Editing a minibinder against L-fucose mutarotase

The target was L-fucose mutarotase, with this sequence: MLKGIPPIIQPDLLKILSEMGHGDAIVLADAHFPAESVGVRSHVIRYDGQPIEPLLDAVLQLIPLDQYTEHPVLLMDKVPGDTVDTPIWDRYRQVIDRHEPGKQAGIGMLERFAFYEEAGRSYCIVATGEQSQYANIIIRKGVIR

The starting minibinder had this sequence: SQRARDFAKLQRKARILDQALHQPGVVFADLIGALPAYNRFRQLYMTNGPQADLDEALRAFEEGFRAFEEELRRRQ

This is the structural model for those sequences.
Amino acid sequence: MLKGIPPIIQPDLLKILSEMGHGDAIVLADAHFPAESVGVRSHVIRYDGQPIEPLLDAVLQLIPLDQYTEHPVLLMDKVPGDTVDTPIWDRYRQVIDRHEPGKQAGIGMLERFAFYEEAGRSYCIVATGEQSQYANIIIRKGVIR
Amino acid sequence: SQRARDFAKLQRKARILDQALHQPGVVFADLIGALPAYNRFRQLYMTNGPQADLDEALRAFEEGFRAFEEELRRRQ
């Protein structure tokens, strides 16, 4: 436990966030996401007992969103014809708005296999216990200040 | 059309790859050629891209998918 660090951020994730350079990405993956298969070239750490929303909030306390890309936040779009409700996307917009007002409007959407490819290029995939469908989120670290 | 039929074939095989990604012991390296080629084909298809580029992406996908099938068989 460190002063100023959200308790949900354990030493392994704190190390990852510190190591990430400008433009590196981290994925917060829901329980349905094939983190080990996709993350062959990434660090894969397991947060099986944690939902994504509070983890996202904690991460955004520590790193800024990238300032040089159009979509520093990416979500996995629904496959055509899928009518699954995704209320968690609105909660993500609220978290992002709280930390970086206006950036919630710049969230990009990726088709499932494009998401896999982008996630495979990330520095780290955090495998969480989030049960919501389509809850995966990619965050690109910006320049501090 | 031929490109629509090709896209349907890719989609069916991509679903096999997706299922495999959720299986223990399958690594992304086995799929690396197939996944980028699928994404390339899809983007070209959706933007009505040149047929030669579609054909190249299809060939790359089929090659990657065959390599995936061979590796999967070898591990059994």
């Amino acid at each position: 436990m460190l002063k100023g660090i959200p308790p949900i951020i354990q030493p392994d994730l704190l190390k990852i966030l510190s190591e990430m350079g400008h433009g590196d990405a981290i994925v917060l993956a829901d329980a349905h996401f094939p983190a080990e298969s996709v993350g062959v070239r990434s660090h894969v750490i397991r947060y099986d007992g944690q939902p994504i929303e509070p983890l996202l909030d904690a991460v955004l306390q520590l790193i800024p969103l990238d300032q040089y890309t159009e979509h520093p936040v990416l979500l996995m779009d629904k496959v055509p014809g899928d009518t699954v409700d995704t209320p968690i996307w609105d909660r993500y917009r609220q978290v992002i708005d709280r930390h970086e007002p206006g950036k919630q409007a710049g969230i990009g959407m990726l088709e499932r296999f494009a998401f896999y490819e982008e996630a495979g290029r990330s520095y780290c995939i955090v495998a969480t216990g989030e049960q919501s469908q389509y809850a995966n989120i990619i965050i690109r670290k910006g320049v501090i200040r | 059309s031929q490109r629509a039929r090709d896209f349907a074939k890719l989609q069916r095989k991509a679903r096999i790859l997706d299922q495999a990604l959720h299986q223990p012991g399958v690594v992304f390296a086995d799929l690396i050629g197939a996944l980028p080629a699928y994404n390339r084909f899809r983007q070209l298809y959706m933007t009505n891209g040149p047929q030669a580029d579609l054909d190249e992406a299809l060939r790359a996908f089929e090659e990657g998918f065959r390599a995936f099938e061979e590796e999967l068989r070898r591990r059994q």

Every structure and every effect on binding described here came from computation, and none was measured in an experiment.

1. The first round made the edit A14I in helix 1 of the binder, where alanine rested against the target's F113. Placed in the starting design, A14I shifted predicted binding strongly for the better. The isoleucine met the same partner, and its larger, branched side chain probably covered more of the aromatic ring than a methyl group could. This variant became the parent, the design on which further edits were made and against which they were judged.

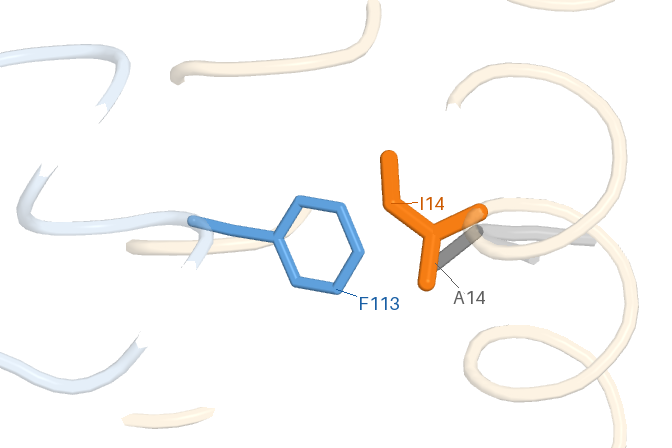
The A14I edit beside target F113, with the old side chain in gray, the new one in orange and the target in blue. These views use one predicted model apiece and draw its polar contacts as dashes; the text follows the consensus of the predictions, so the two can differ.

2. H22M replaced a helix 1 histidine that hydrogen-bonded to the backbone of target H32 and lay against target P34. Were the binder to take on this edit, the expected result would be a large loss of binding. The variant could not be placed reliably on the target. Methionine cannot donate a side-chain hydrogen bond, so the edit may have removed a polar anchor. H22 stayed.

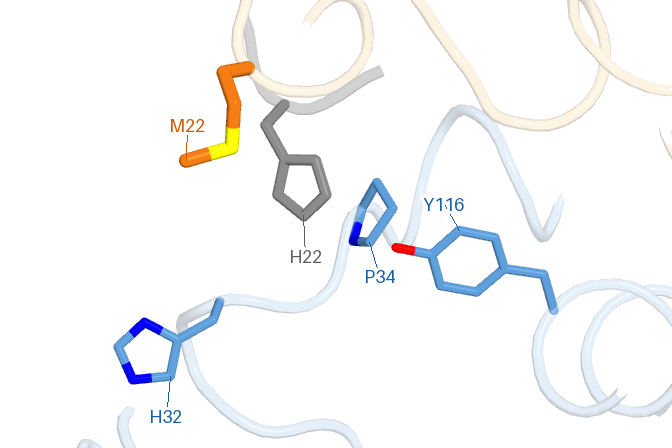
The H22M edit with target residues H32, P34 and Y116.

3. I14F exchanged the binder's isoleucine, which touched target F113, for an aromatic residue. As far as modelled binding went, the edit was highly detrimental. The phenylalanine still met the target's F113 and also reached its V79 and R112, so a wider reach did not mean a better fit. With both alanine and phenylalanine behind isoleucine, the site seemed to suit an aliphatic group of intermediate size, and I14 was kept.

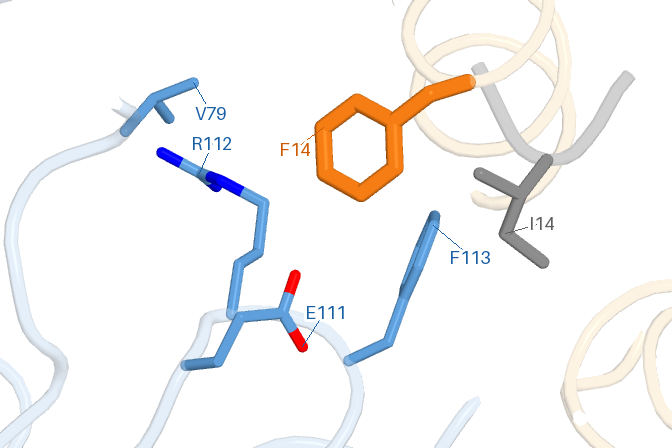
The I14F edit with target residues V79, E111, R112 and F113.

4. F28I altered the binder's loop between helices 1 and 2, where the parent's phenylalanine only grazed target S37 and V40. When introduced, it had essentially no effect on predicted binding. The isoleucine made no lasting contact with the target. The ring had probably contributed little directly, so another hydrophobic residue could stand in for it. The parent was unchanged.

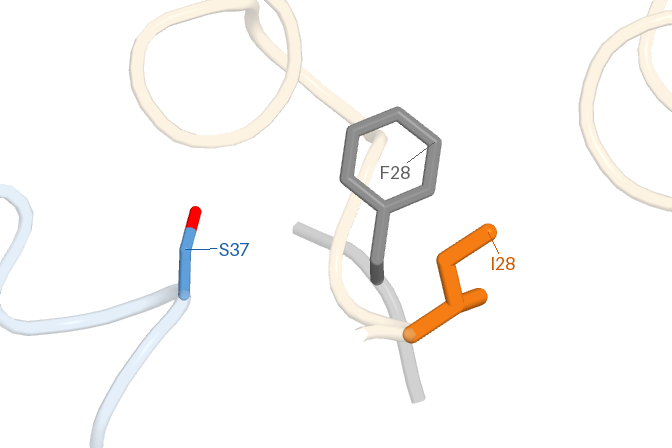
The F28I edit beside target S37.

5. P36A removed a proline in the binder's helix 2 that just brushed target E117. Once the edit was made, the binder was predicted to grip the target far more loosely than the parent did. The alanine found no consistent partner, and losing so faint a contact hardly explained the result. Proline restricts the backbone and may have shaped this stretch of helix for its neighbors. It was retained.

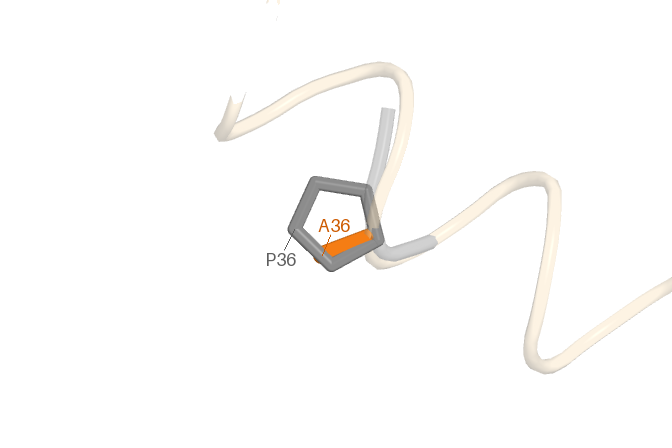
A close-up of the P36A edit in the binder.

6. L21R put a charged residue in place of a helix 1 leucine that nestled against target P34, S37 and Y116. In the parent, this edit shifted computed binding sharply for the worse. No dependable bound arrangement emerged. A patch formed largely by proline and tyrosine rings would probably offer little compensation for burying arginine's charge, and the edit was dropped.

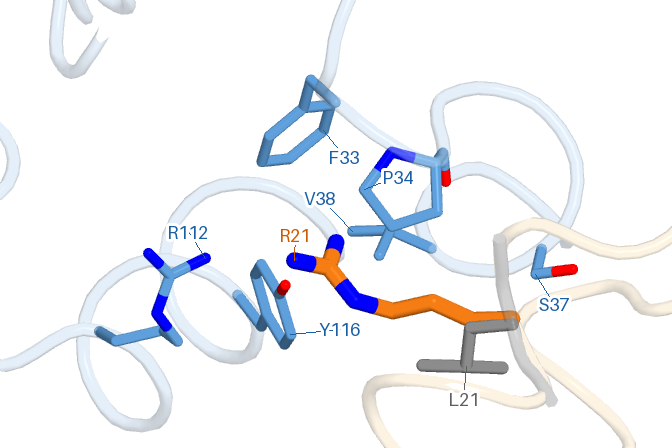
The L21R edit with target residues F33, P34, S37, V38, R112 and Y116.

7. L31R changed a helix 2 leucine that had no persistent contact with the target. For a binder taking on this edit, the predicted result was a severe loss of binding. Its position on the target became uncertain, leaving no contacts to explain the loss. The leucine may have supported the binder's own packing, or arginine may have brought a charge too near the interface. L31 remained.

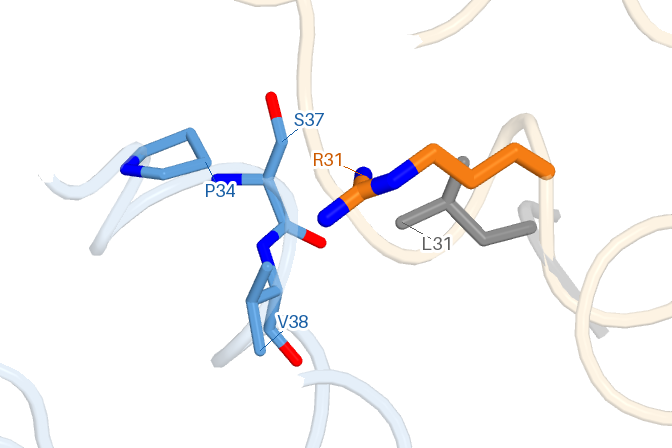
The L31R edit with target residues P34, S37 and V38.

8. A29L enlarged an alanine at the start of the binder's helix 2 that lightly touched target V40. For predicted binding, the edit was very harmful. The modelling gave no trustworthy placement of the variant. One possible reason was that leucine needed more room than this junction of loop and helix allowed, even with a hydrophobic partner nearby. The parent kept its alanine.

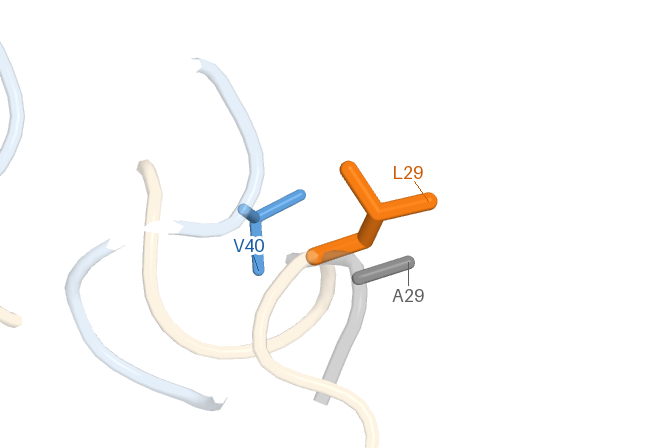
The A29L edit beside target V40.

9. F28W put a larger ring at the loop position where the binder's phenylalanine skimmed target S37 and V40. When introduced into the parent, it improved predicted binding. W28 made a backbone hydrogen bond to target S37. Elsewhere, binder I32 gained contact with target R41, while binder L21 lost its packing against target S37. Since the hydrogen bond involved the backbone, the bulky indole may have helped indirectly, by settling the loop in a way that phenylalanine and isoleucine did not. The design carrying A14I and F28W became the parent.

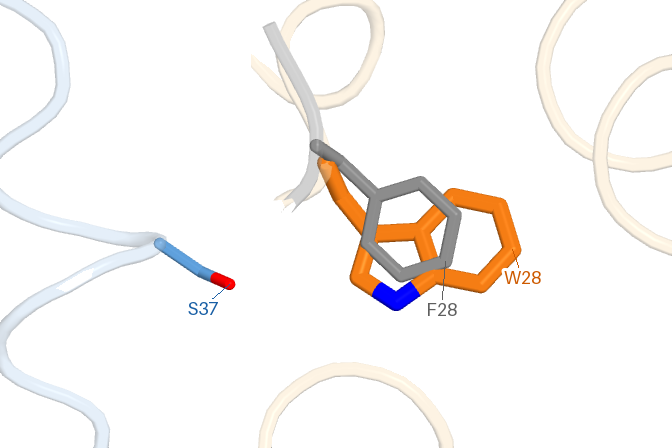
The F28W edit beside target S37.

10. N39R replaced a helix 2 asparagine that hydrogen-bonded to the backbone of target F113 and A114, lay against that same F113 and also hydrogen-bonded to target E117. With the edit made, the binder was expected to hold the target much more weakly than the parent did. The arginine formed a salt bridge with target E117, but the backbone bonds vanished and the binder shifted. Binder F7 reached target P80, binder D18 formed a salt bridge with target R112, and binder L21 made a backbone hydrogen bond to target S37. Meanwhile, the binder's V27, W28 and I32 lost their respective links to the target's E36, S37 and R41. The new charge pairs apparently could not replace a short, precisely placed amide, so N39 stayed.

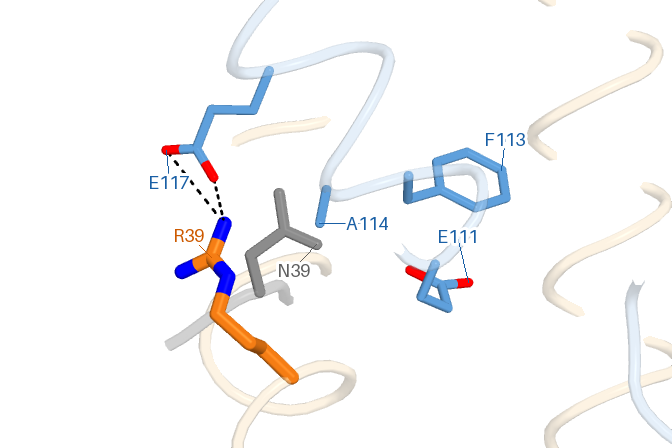
The N39R edit with target residues E111, F113, A114 and E117.

11. W28Q swapped the binder's loop tryptophan, with its backbone hydrogen bond to target S37, for a flexible polar residue. Placed in the parent, it moved modelled binding a long way in the unfavorable direction. No convincing complex was obtained. Glutamine has the same backbone groups, which suggested that the side chain mattered: the loop seemed to need a hydrophobic residue here, with tryptophan the best of those tried. W28 was retained.

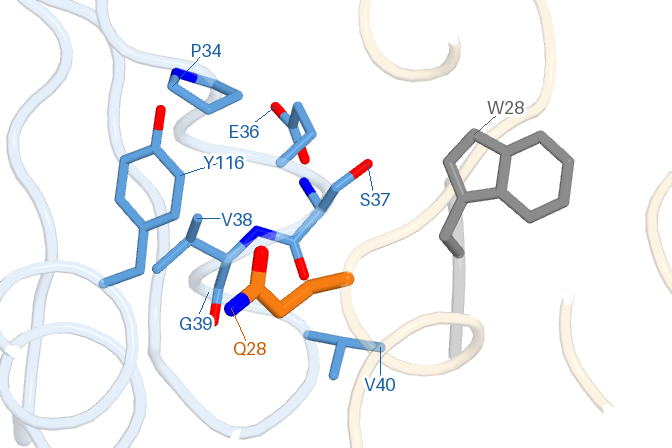
The W28Q edit with target residues P34, E36, S37, V38, G39, V40 and Y116.

12. A34M lengthened a helix 2 alanine that had no regular partner on the target. Were the binder to adopt it, the computed result would be a steep loss of binding. The methionine found no partner either, yet the binder moved. Its D18 gained a salt bridge with target R112 but left target F113, and its L21 gained packing and a backbone hydrogen bond with target S37. Binder V27 and W28 lost their links to target E36 and S37. The added bulk probably acted indirectly, by changing how the binder sat, and the edit was set aside.

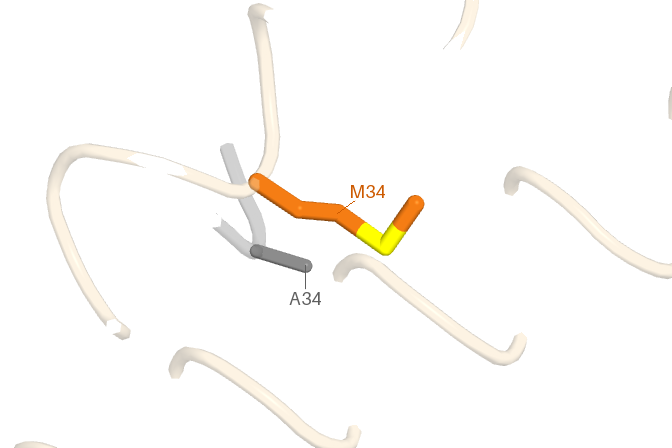
A close-up of the A34M edit in the binder.

13. R42V shortened a helix 2 arginine that lay against target E111. In terms of predicted binding, the edit was strongly detrimental. Where the variant sat could not be established with confidence. Valine probably lacked the reach to meet the glutamate, and it also removed a positive charge near that acidic residue, although the parent showed no salt bridge there. R42 was kept.

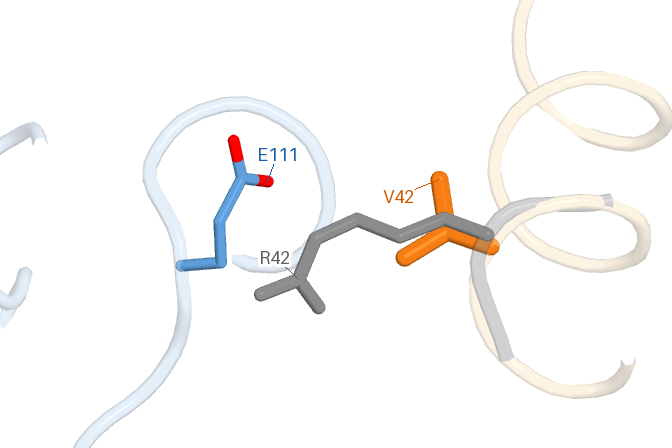
The R42V edit beside target E111.

14. R42Y replaced the same binder arginine, alongside target E111, with a large aromatic residue. Introduced into the parent, it greatly impaired modelled binding. The tyrosine touched target E111 and P80, and the binder settled differently. Its F7 met target P80, its L17 met target F113 and its D18 formed a salt bridge with target R112, while its V27, W28 and I32 lost their links to target E36, S37 and R41. Taken with valine, this suggested that the position favored arginine's flexible length, its charge or both. The parent stood.

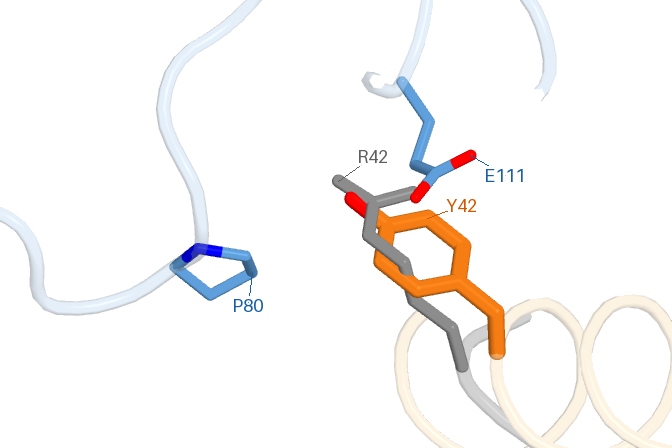
The R42Y edit with target residues P80 and E111.

15. Y45F removed the hydroxyl from a helix 2 tyrosine that made no sustained contact with the target. After the edit, the binder was predicted to grip about as tightly as the parent did. The phenylalanine likewise did not engage the target, so the hydroxyl appeared to matter little to the interface. The edit was not carried forward.

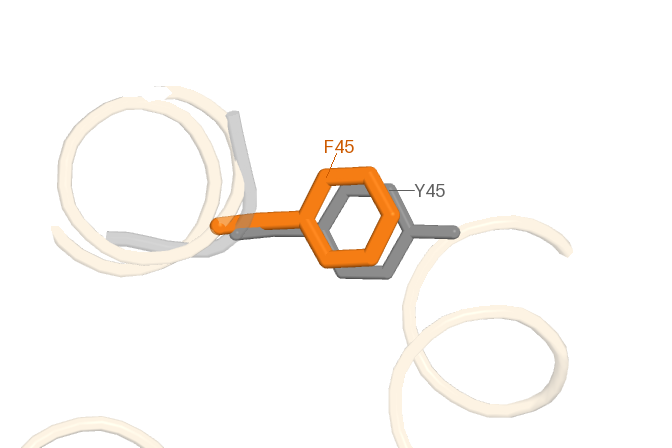
A close-up of the Y45F edit in the binder.

16. D18Y replaced a helix 1 aspartate that sat against target F113 and Y116 and hydrogen-bonded to the latter. Placed in the parent, the edit shifted expected binding far for the worse. The variant had no well-defined position on the target. Although another ring might seem suited to two aromatic partners, tyrosine probably crowded them and gave up the hydrogen bond made by the compact aspartate. D18 remained.

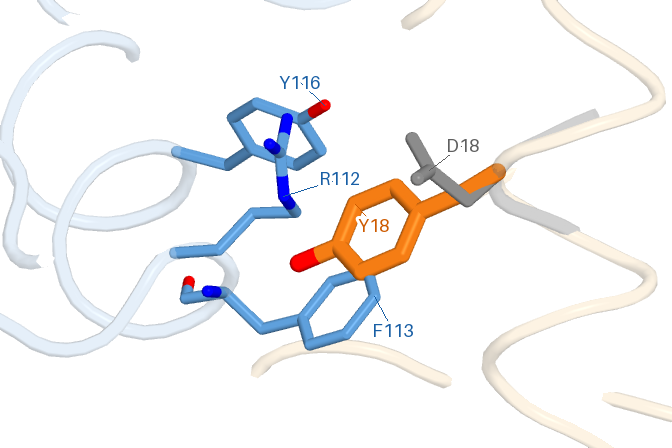
The D18Y edit with target residues R112, F113 and Y116.

17. L21V trimmed the helix 1 leucine that, in this parent, touched target P34 and Y116. Were the binder to take it on, the predicted result would be a large drop in binding. The valine met target P34 and S37 but no longer reached target Y116. Binder W28 came to rest against target S37 and V38 while losing its backbone hydrogen bond, and binder V27 and I32 parted from target E36 and R41. Given the arginine result as well, the site seemed to need a nonpolar side chain with leucine's reach. L21 was kept.

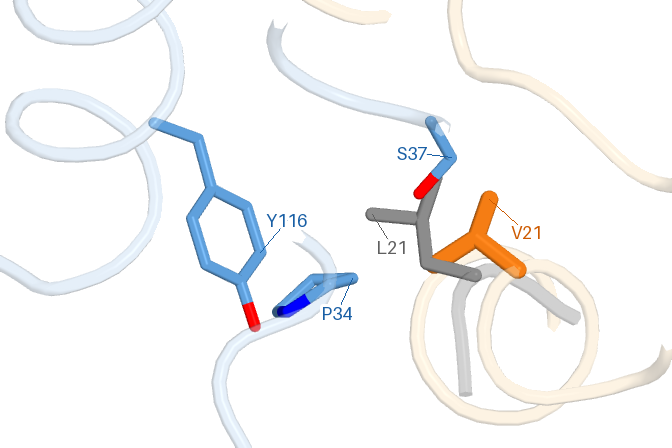
The L21V edit with target residues P34, S37 and Y116.

The best design overall carried A14I and F28W. It was predicted to bind far better than the starting design, and its interface was modelled with confidence. Its sequence was: SQRARDFAKLQRKIRILDQALHQPGVVWADLIGALPAYNRFRQLYMTNGPQADLDEALRAFEEGFRAFEEELRRRQ

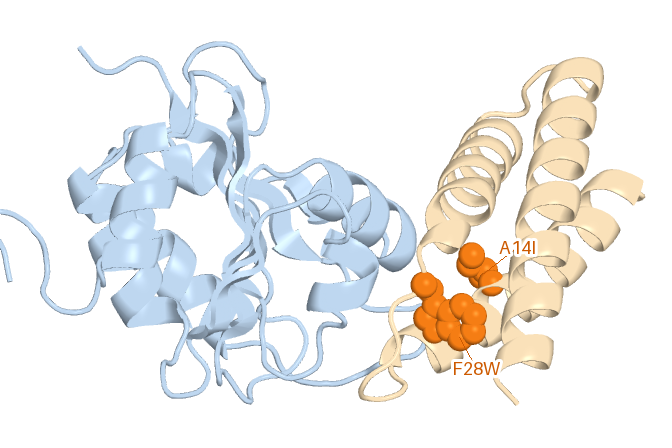
The whole final complex, with the target in pale blue, the binder in pale orange and the side chains changed by A14I and F28W as orange spheres.

The predictions favored a binder that fitted closely around the target's F113 and Y116. Binder I14, D18, L35, Y38 and N39 surrounded the first ring, while binder D18, L21 and L35 met the second. Among the residues tried, binder position 14 did best with the medium-sized, branched isoleucine, and position 21 with leucine. The favored polar side chains on the binder were aspartate at 18 for the hydrogen bond to target Y116, histidine at 22 for the backbone of target H32, asparagine at 39 for target E117 and the backbone of target F113 and A114, and arginine at 42 beside target E111.

In the binder's loop, the predictions favored a hydrophobic residue at 28, preferably tryptophan. With it, binder V26 and W28 made backbone hydrogen bonds to target S37, and binder V27 and I32 rested against target E36 and R41. The binder's V26, V27, I32, L35 and Y38 were never edited, so their side-chain preferences remained untested.

The predictions disfavored replacing the binder's hydrogen-bonding side chains, putting aromatic bulk at 14, 18 or 42, shortening 21 or 42 to valine, and placing polar or charged residues at 21, 28 or 31. They also favored keeping the small alanines at 29 and 34 and the proline at 36, though these had little or no contact with the target. New contacts did not pay when they came with a shifted binder and the loss of the loop's existing links to the target.